The target is Cpp29 from Helicobacter: MFGTRFELDEEKILREDIYDLDEMYAKIEELATKRAGLTKVSKNHYEFRGEKNAQAHLGILVFNCLKHCDWFAKNVKSWDWLGDSNNPNYVGDLIALFQKDKDNEIWQNRQ

The starting design is a nanobody, with residues numbered sequentially along the chain: QVQLVESGGGLVQTGGSLRLSCAASGRISSIVALGWFRQAPGKEREFVSSIYRILPFTFYANSVKGRFTISRDNAKNTVYLQMNSLKAEDTAVYYCAAALEATDEYYDPSVYAYWGQGTQVTVSS

Predicted structure:
Amino acid sequence: MFGTRFELDEEKILREDIYDLDEMYAKIEELATKRAGLTKVSKNHYEFRGEKNAQAHLGILVFNCLKHCDWFAKNVKSWDWLGDSNNPNYVGDLIALFQKDKDNEIWQNRQ
Amino acid sequence: QVQLVESGGGLVQTGGSLRLSCAASGRISSIVALGWFRQAPGKEREFVSSIYRILPFTFYANSVKGRFTISRDNAKNTVYLQMNSLKAEDTAVYYCAAALEATDEYYDPSVYAYWGQGTQVTVSS
């Protein structure tokens, strides 16, 4: 089963008081479910999974939505993709992948 | 601008194998996915396979599943299509294509912004 999960730096978000924490979670959920077609996992608030076409839908969330979000890049503590064609239990680090992409200024300057 | 150059086409007998390459240049960071399409004479261009540039997610047309394998080498900005167990119906011009956004309609040529010139694959019986 393919999906994604993340952890926000809640202490940073609350301390800096630039963004409302609940509004940030609500926006991520909107992007993951309504834009990307993923399903929120009820056991884990910050995890989203797909069924049919899951890898294509995950690509929509990752590349079309969250990759471009400065507010997400600056406040996410961990962000993983879950599953691989050869290993359904694979966990990959999305932050590390985008930081290797030297032309992506948002993720290069996230901190 | 992105430029795509295919290579590796040729003439092969039924049951044989070929490996196609697609070298990308230009604004590589704008590419979300690279794919292969093919067009036989008198037919529409059809989806073969695609792969995300960064994530290791791959997609295949049902007609090639189990016979073709897409892969990438990001150090060389190159995508490969390993074609095994070739059949006469695989004869076509094979095109490399690049998408600038992800989509669940990855099989639709209209979602790809850049195209190569094509490489001919001919499978003789």

Every structure and binding outcome here is predicted by computation, not measured.

## Variant 1: A102E

Problem: The starting nanobody is our working design. Its A102, in CDR3, sits against target G59 and I60 and makes a backbone hydrogen bond to target N64. Is A102E likely to make it stickier toward Cpp29?

Solution: No, likely far less sticky, and the variant has no reliable predicted binding position. Alanine's methyl group lies close to a target helix, where a long, charged glutamate probably cannot fit.

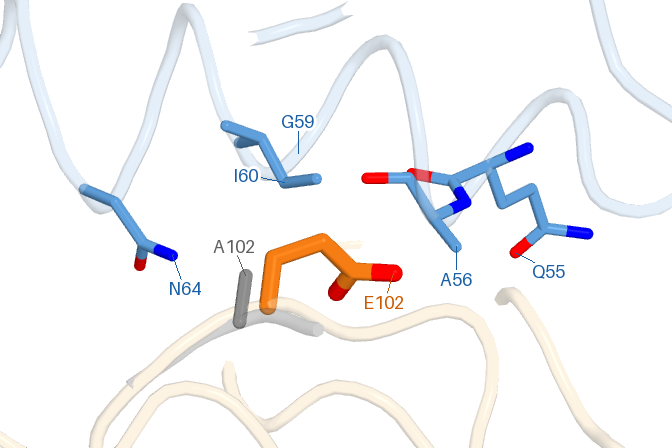
A102E near target G59, I60 and N64, with the old side chain in gray, the new one in orange and target residues in blue. In every panel, a dashed line is a polar contact in that particular model; the text follows the consensus of the predictions, so the two can differ.

## Variant 2: A102E and D104E

Problem: This variant pairs A102E with D104E, which lengthens a CDR3 aspartate that touches target H57. How is it predicted to bind compared with the working design?

Solution: Much more weakly, again without a dependable pose. A102E alone does the same, so we learn little about D104E.

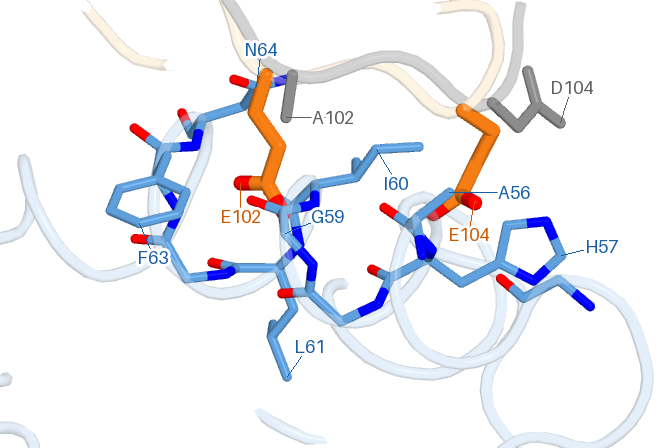
A102E and D104E laid onto the earlier design's pose, near target H57, G59, I60 and N64.

## Variant 3: Y52S

Problem: In CDR2, Y52 rests against target G59 and F63 and hydrogen-bonds to the backbone of target A56. Is Y52S predicted to be deleterious to binding?

Solution: Yes, severely, and the model cannot place the nanobody with confidence. Serine keeps a hydroxyl, but presumably lacks both the reach for that bond and the ring that covers the helix.

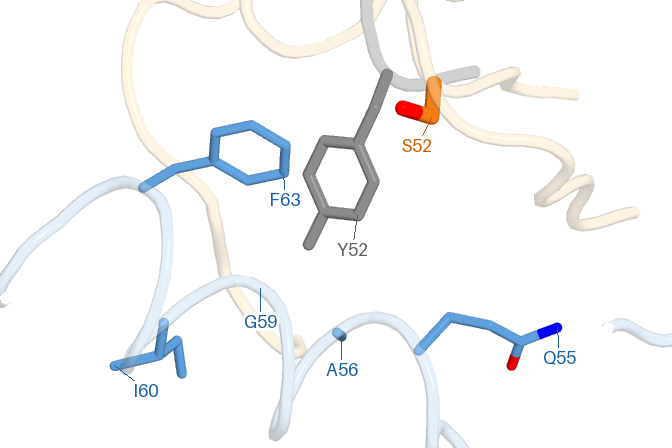
Y52S near target A56, G59 and F63.

## Variant 4: I54S

Problem: CDR2's I54 nestles against target F63 and L97. Is I54S likely to make the nanobody stickier?

Solution: No, likely far less sticky. S54 still touches target L97 but loses F63, and the nanobody's Y52 loses its bond to target A56. Nanobody P56 and F57 pick up target Y90 and D84, respectively. A small polar side chain probably leaves this greasy patch poorly covered.

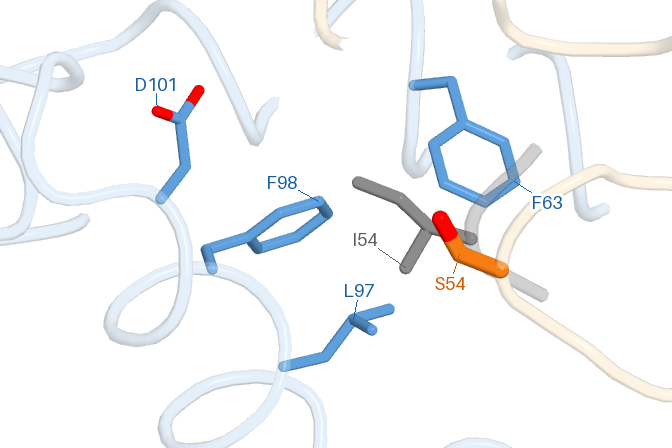
I54S near target F63, L97, F98 and D101.

## Variant 5: A99M

Problem: A99, in CDR3, makes no consistent contact with the target. How should the A99M variant bind compared with the working design?

Solution: It is predicted to bind about as well, and is not kept. M99 also stays off the target, which may be why its bulk matters little. Elsewhere, nanobody Y52 gains a bond to the backbone of target Q55, and nanobody L55 trades target W81 for V62.

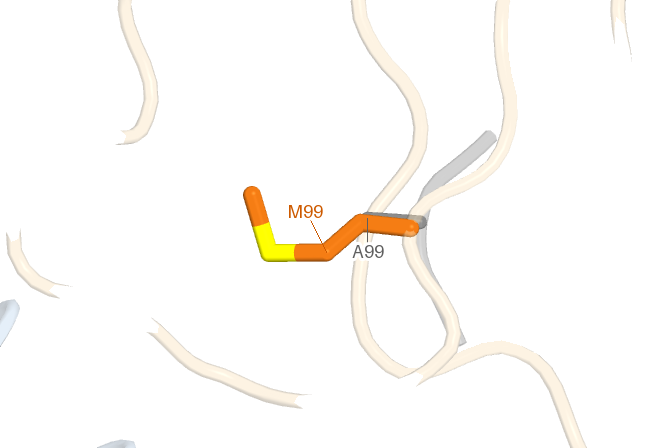
A99M, with no target residue close enough to be drawn.

## Variant 6: E101R and A102E

Problem: CDR3's E101 only grazes target N64, while its neighbor A102 lies against target G59 and I60. Is E101R together with A102E expected to be deleterious?

Solution: Yes, strongly so in the prediction, with no trustworthy pose. The arginine does not rescue A102E, and its own effect cannot be read here.

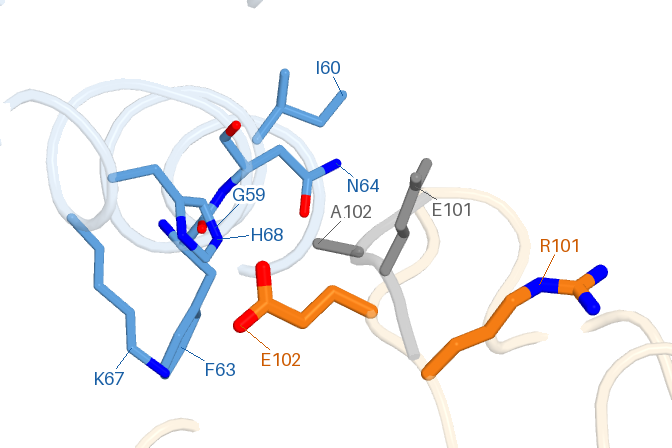
E101R and A102E near target G59, I60, N64 and K67.

## Variant 7: F59Y

Problem: F59, in CDR2, leans on target Q55 and A56. Is adding a hydroxyl through F59Y likely to make the nanobody stickier?

Solution: No, likely less sticky. Y59 hydrogen-bonds to the backbone of target A56, while nanobody Y52 switches from that backbone to target Q55's. Nanobody F57 gains target D84 and Y90, but I54 loses target F63 and P56 loses target W81. The new bond seems to cost more in packing than it returns.

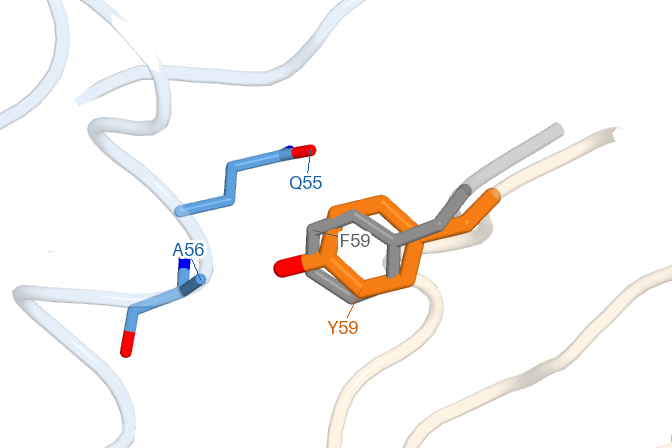
F59Y near target Q55 and A56.

## Variant 8: V32M

Problem: V32, in CDR1, touches the ring of target F63. How is the V32M variant predicted to bind relative to the working design?

Solution: Far more weakly, and its placement becomes uncertain. Methionine is hydrophobic too, but may be too long for a spot where nanobody Y52, I54 and L55 already crowd around the same ring.

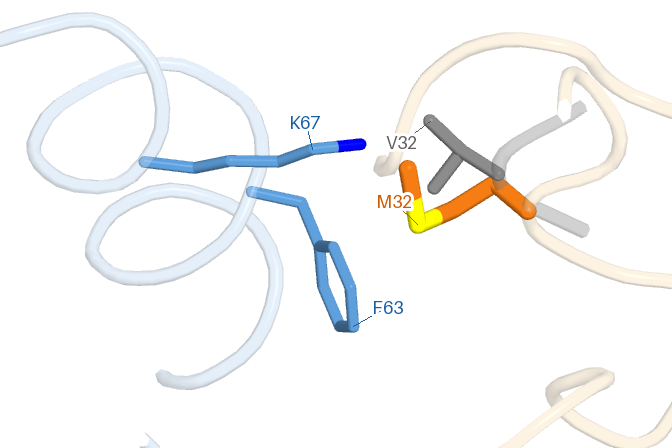
V32M near target F63 and K67.

## Variant 9: A102H

Problem: A102H puts an imidazole ring where the CDR3 alanine meets target G59 and I60. Is it predicted to be deleterious?

Solution: Yes, markedly, and no convincing pose emerges. Histidine is usually uncharged yet fares as poorly as glutamate, which points to size as the shared trouble.

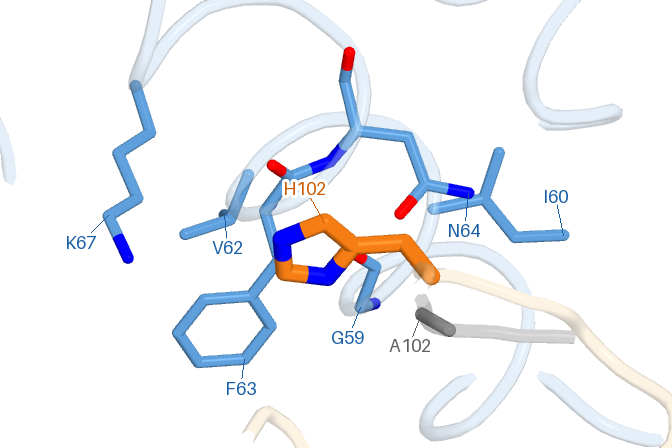
A102H laid onto the earlier design's pose, near target G59, I60, F63 and N64.

## Variant 10: S29L

Problem: CDR1's S29 touches D103 in a target loop. Is S29L likely to make the nanobody stickier?

Solution: No, binding is likely about unchanged, so serine stays. L29 touches the same target aspartate, whose charged side chain probably offers leucine little to bury.

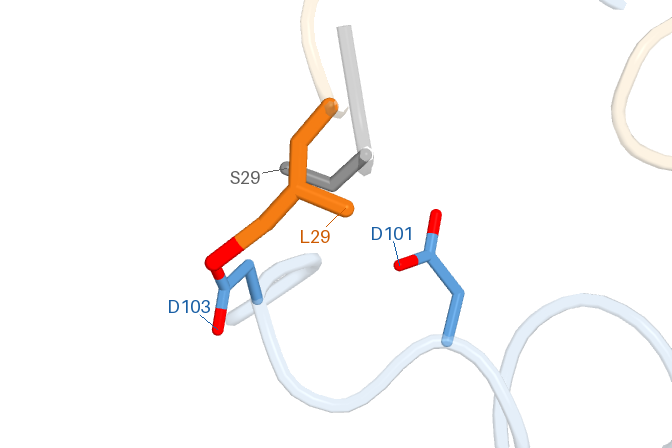
S29L near target D101 and D103.

## Variant 11: Y106E

Problem: Y106, in CDR3, rests against target A56. How should the Y106E variant bind compared with the working design?

Solution: About equally well, by prediction, and it is not carried forward. E106 only brushes target N53 and A56, and nanobody Y52 loses its bond to target A56. Tolerating so different a side chain suggests that position 106 contributes little.

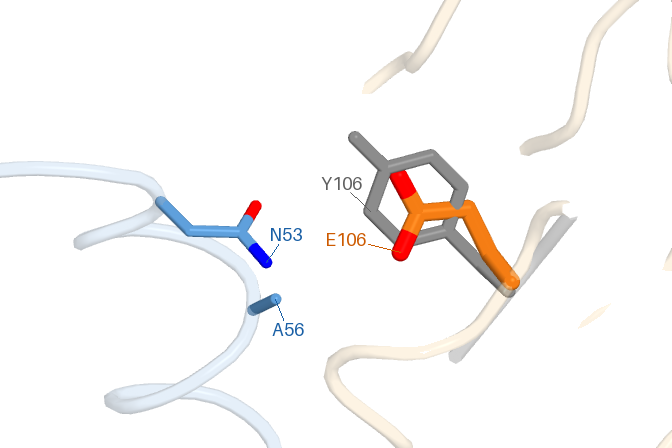
Y106E near target N53 and A56.

## Variant 12: A102D

Problem: A102D places aspartate, a shorter acid than glutamate, in CDR3 facing target G59 and I60. Is it expected to be deleterious?

Solution: Yes, the predicted loss is large, and the complex cannot be modelled reliably. Even aspartate seems too big here, and burying its charge would add to the cost.

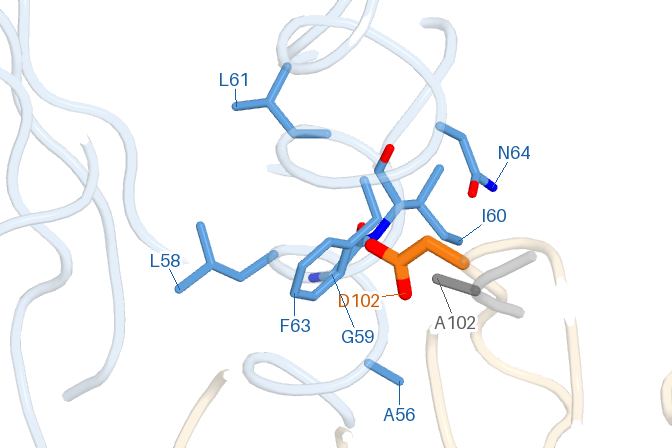
A102D laid onto the earlier design's pose, near target G59, I60 and N64.

## Variant 13: E101R and D104E

Problem: In CDR3, E101 skims target N64 and D104 touches target H57. Is combining E101R with D104E likely to make the nanobody stickier?

Solution: Yes, likely stickier, and this becomes the working design. R101 settles against target N64 despite the like charge of target R35 nearby, and E104 adds a hydrogen bond to target H57. Nanobody Y52 moves its bond from target A56 to Q55, F57 gains target F2, and S29 leaves target D103.

Longer side chains may reach the helix better, though neither mutation can be credited alone. Both appeared earlier alongside A102E, which probably masked any benefit.

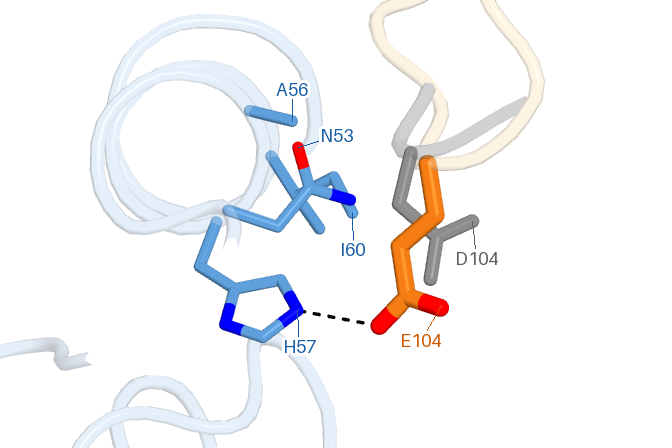
D104E near target N53, A56, H57 and I60.

## Variant 14: R53K, T58S and F59N

Problem: In CDR2, R53 forms a salt bridge with target D101 while lying near the like-charged target K67. T58 grazes target Q55, and F59 leans on target Q55 and A56. How is a variant with R53K, T58S and F59N predicted to bind compared with the new working design?

Solution: More weakly. K53 holds no lasting contact, and S58 and N59 only brush target Q55. Nanobody I54 loses target L97 and D101, P56 trades target W81 for D84 and Y90, and Y52 gains contact with target Q55. Losing the salt bridge and the phenyl ring plausibly hurts, but the effects cannot be separated.

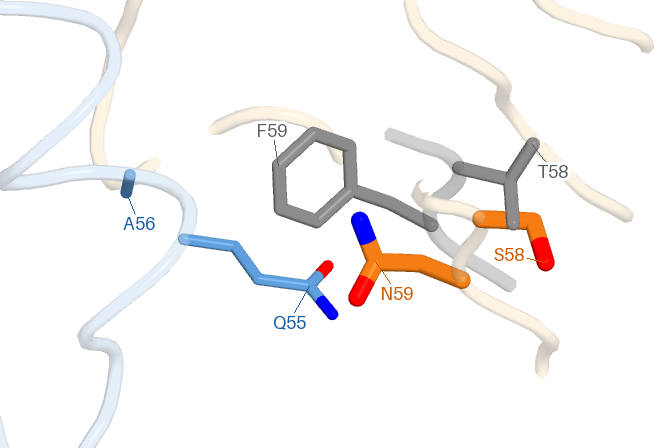
T58S and F59N near target Q55 and A56.

## Variant 15: L55Y and T58V

Problem: CDR2's L55 sits among target F63, W81 and L94, while T58 lightly touches target Q55. Is L55Y with T58V predicted to be deleterious?

Solution: Yes, heavily, leaving no credible pose. Tyrosine may be too large and polar for that hydrophobic pocket, although removing threonine's hydroxyl could also matter.

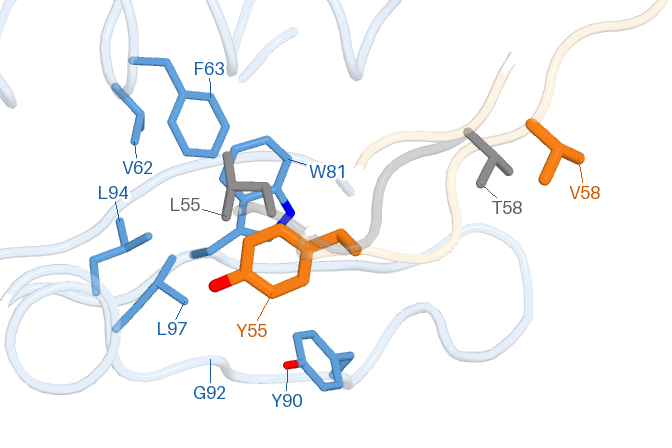
L55Y and T58V, with target F63, W81, Y90 and L94 among the residues shown.

## Variant 16: I28T, L55I and A102D

Problem: CDR1's I28 has no regular target contact, L55 occupies the pocket by target F63, W81 and L94, and A102 faces target G59 and I60. Are I28T, L55I and A102D together likely to make the nanobody stickier?

Solution: No, likely far less sticky, with the pose left unresolved. A102D was enough for such a loss earlier, so the other two mutations cannot be judged.

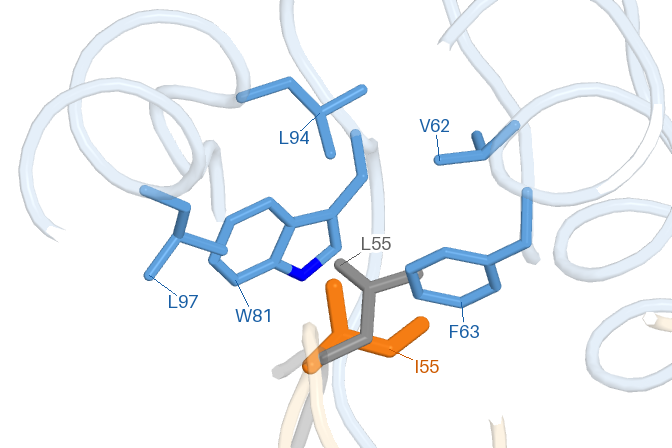
L55I laid onto the earlier design's pose, near target F63, W81, L94 and L97.

## Variant 17: L55F, F57W and E104Y

Problem: In CDR2, L55 contacts target F63, W81 and L94, and F57 contacts target F2, Q55, L58 and W81. In CDR3, E104 hydrogen-bonds to target H57. How should a variant with L55F, F57W and E104Y bind relative to the working design?

Solution: It is predicted to bind far more weakly. F55 adds target V62 and L97, and W57 keeps its predecessor's partners. Y104 retains the bond to target H57 and reaches target I60 and the backbone of A36. Elsewhere there are small exchanges, with nanobody I54 leaving target D101 and Y106 leaving target A56.

The contacts do not explain so large a loss. The bigger rings may strain the fit, but none can be singled out.

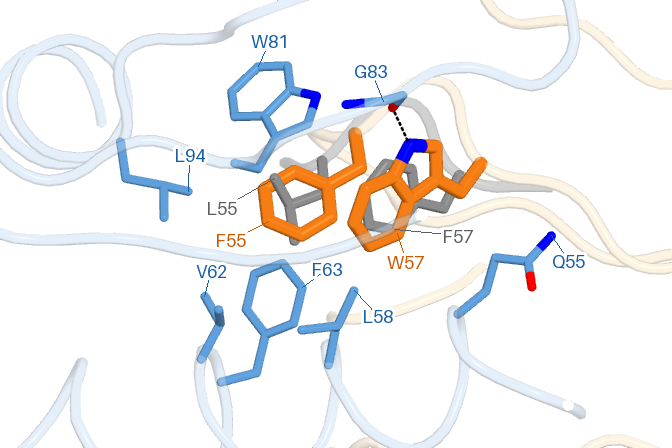
L55F and F57W near target Q55, L58, V62, F63 and W81.

## Variant 18: A33L

Problem: A33, in CDR1, has no persistent contact with the target. Is A33L expected to be deleterious?

Solution: No, it is predicted to be advantageous, and it joins the working design. L33 also stays clear of the target, and nanobody L55 even loses target L94, so contacts do not account for the gain. Leucine might support the binding loops from within the nanobody.

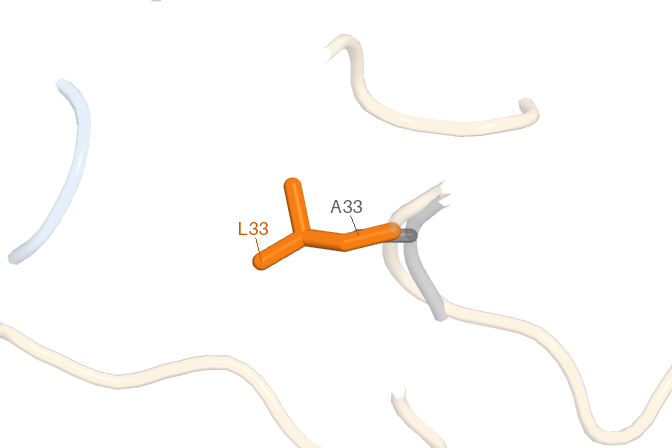
A33L, which has no target residue near enough to show.

## Variant 19: I54L, F57V and E104K

Problem: In CDR2, I54 now touches target F63, L97, F98 and D101, and F57 touches target F2, Q55, L58 and W81. CDR3's E104 hydrogen-bonds to target H57. Are I54L, F57V and E104K together likely to make the nanobody stickier?

Solution: Yes, likely stickier, and all three are kept. L54 retains its partners except target L97, and V57 meets target Q55, W81 and D84. K104 gives up the hydrogen bond but lies along target H57 and I60. Nanobody P56 leaves target W81 as Y52 gains it, and L55 gains target Y90 and L94. A smaller residue at 57 may let CDR2 seat better, though no mutation is isolated.

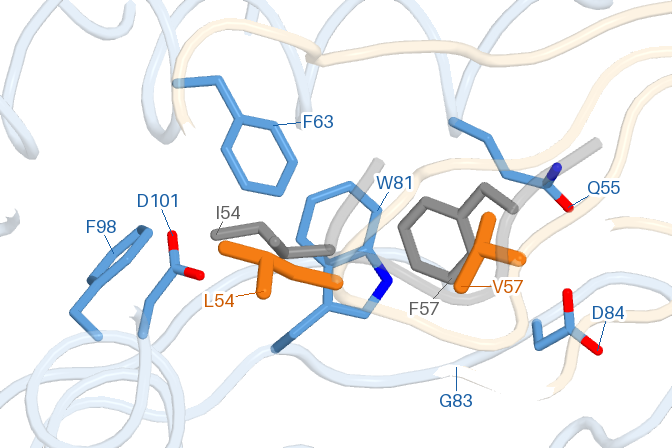
I54L and F57V near target Q55, F63, W81, D84 and F98.

## What Cpp29 wants from a binder

Variant 19 is the best design overall. It carries A33L, I54L, F57V, E101R and D104K relative to the start, has a confidently modelled interface, and is predicted to bind far better.

Its sequence is: QVQLVESGGGLVQTGGSLRLSCAASGRISSIVLLGWFRQAPGKEREFVSSIYRLLPVTFYANSVKGRFTISRDNAKNTVYLQMNSLKAEDTAVYYCAAALRATKEYYDPSVYAYWGQGTQVTVSS

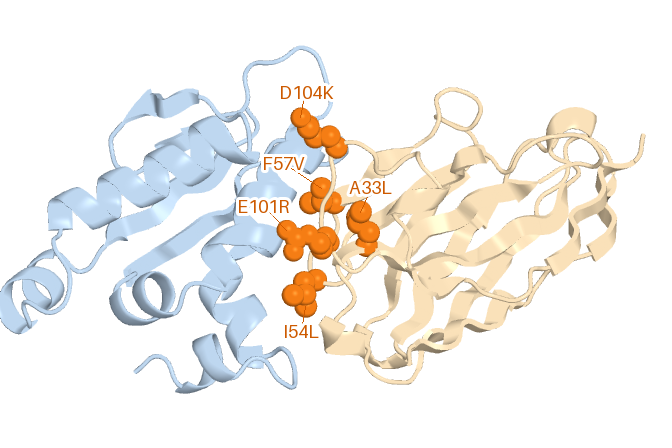
The whole final complex, with the target in pale blue, the nanobody in pale orange and side chains that differ from the start as orange spheres.

The predictions favor a snug hydrophobic fit around target F63 and W81, supplied mostly by CDR2. On the nanobody, that means tyrosine at 52, isoleucine or leucine at 54, and compact V32 alongside. L55 fills the pocket, though its replacements were only tried in combinations. The favored design also keeps F59 against target Q55 and A56, and R53 paired with target D101.

In CDR3, the predictions favor tiny A102 against target G59 and I60. Long side chains on either side, arginine at 101 and glutamate or lysine at 104, appear in improved combinations, as does valine at CDR2 position 57. Leucine at 33 helps without touching the target, while the substitutions at 29, 99 and 106 make little difference.

The predictions argue against enlarging nanobody position 102, serine at 52 or 54, methionine at 32, tyrosine at 59 and adding several bulky rings at once. An extra hydrogen bond or contact seems worthwhile only when the surrounding fit survives.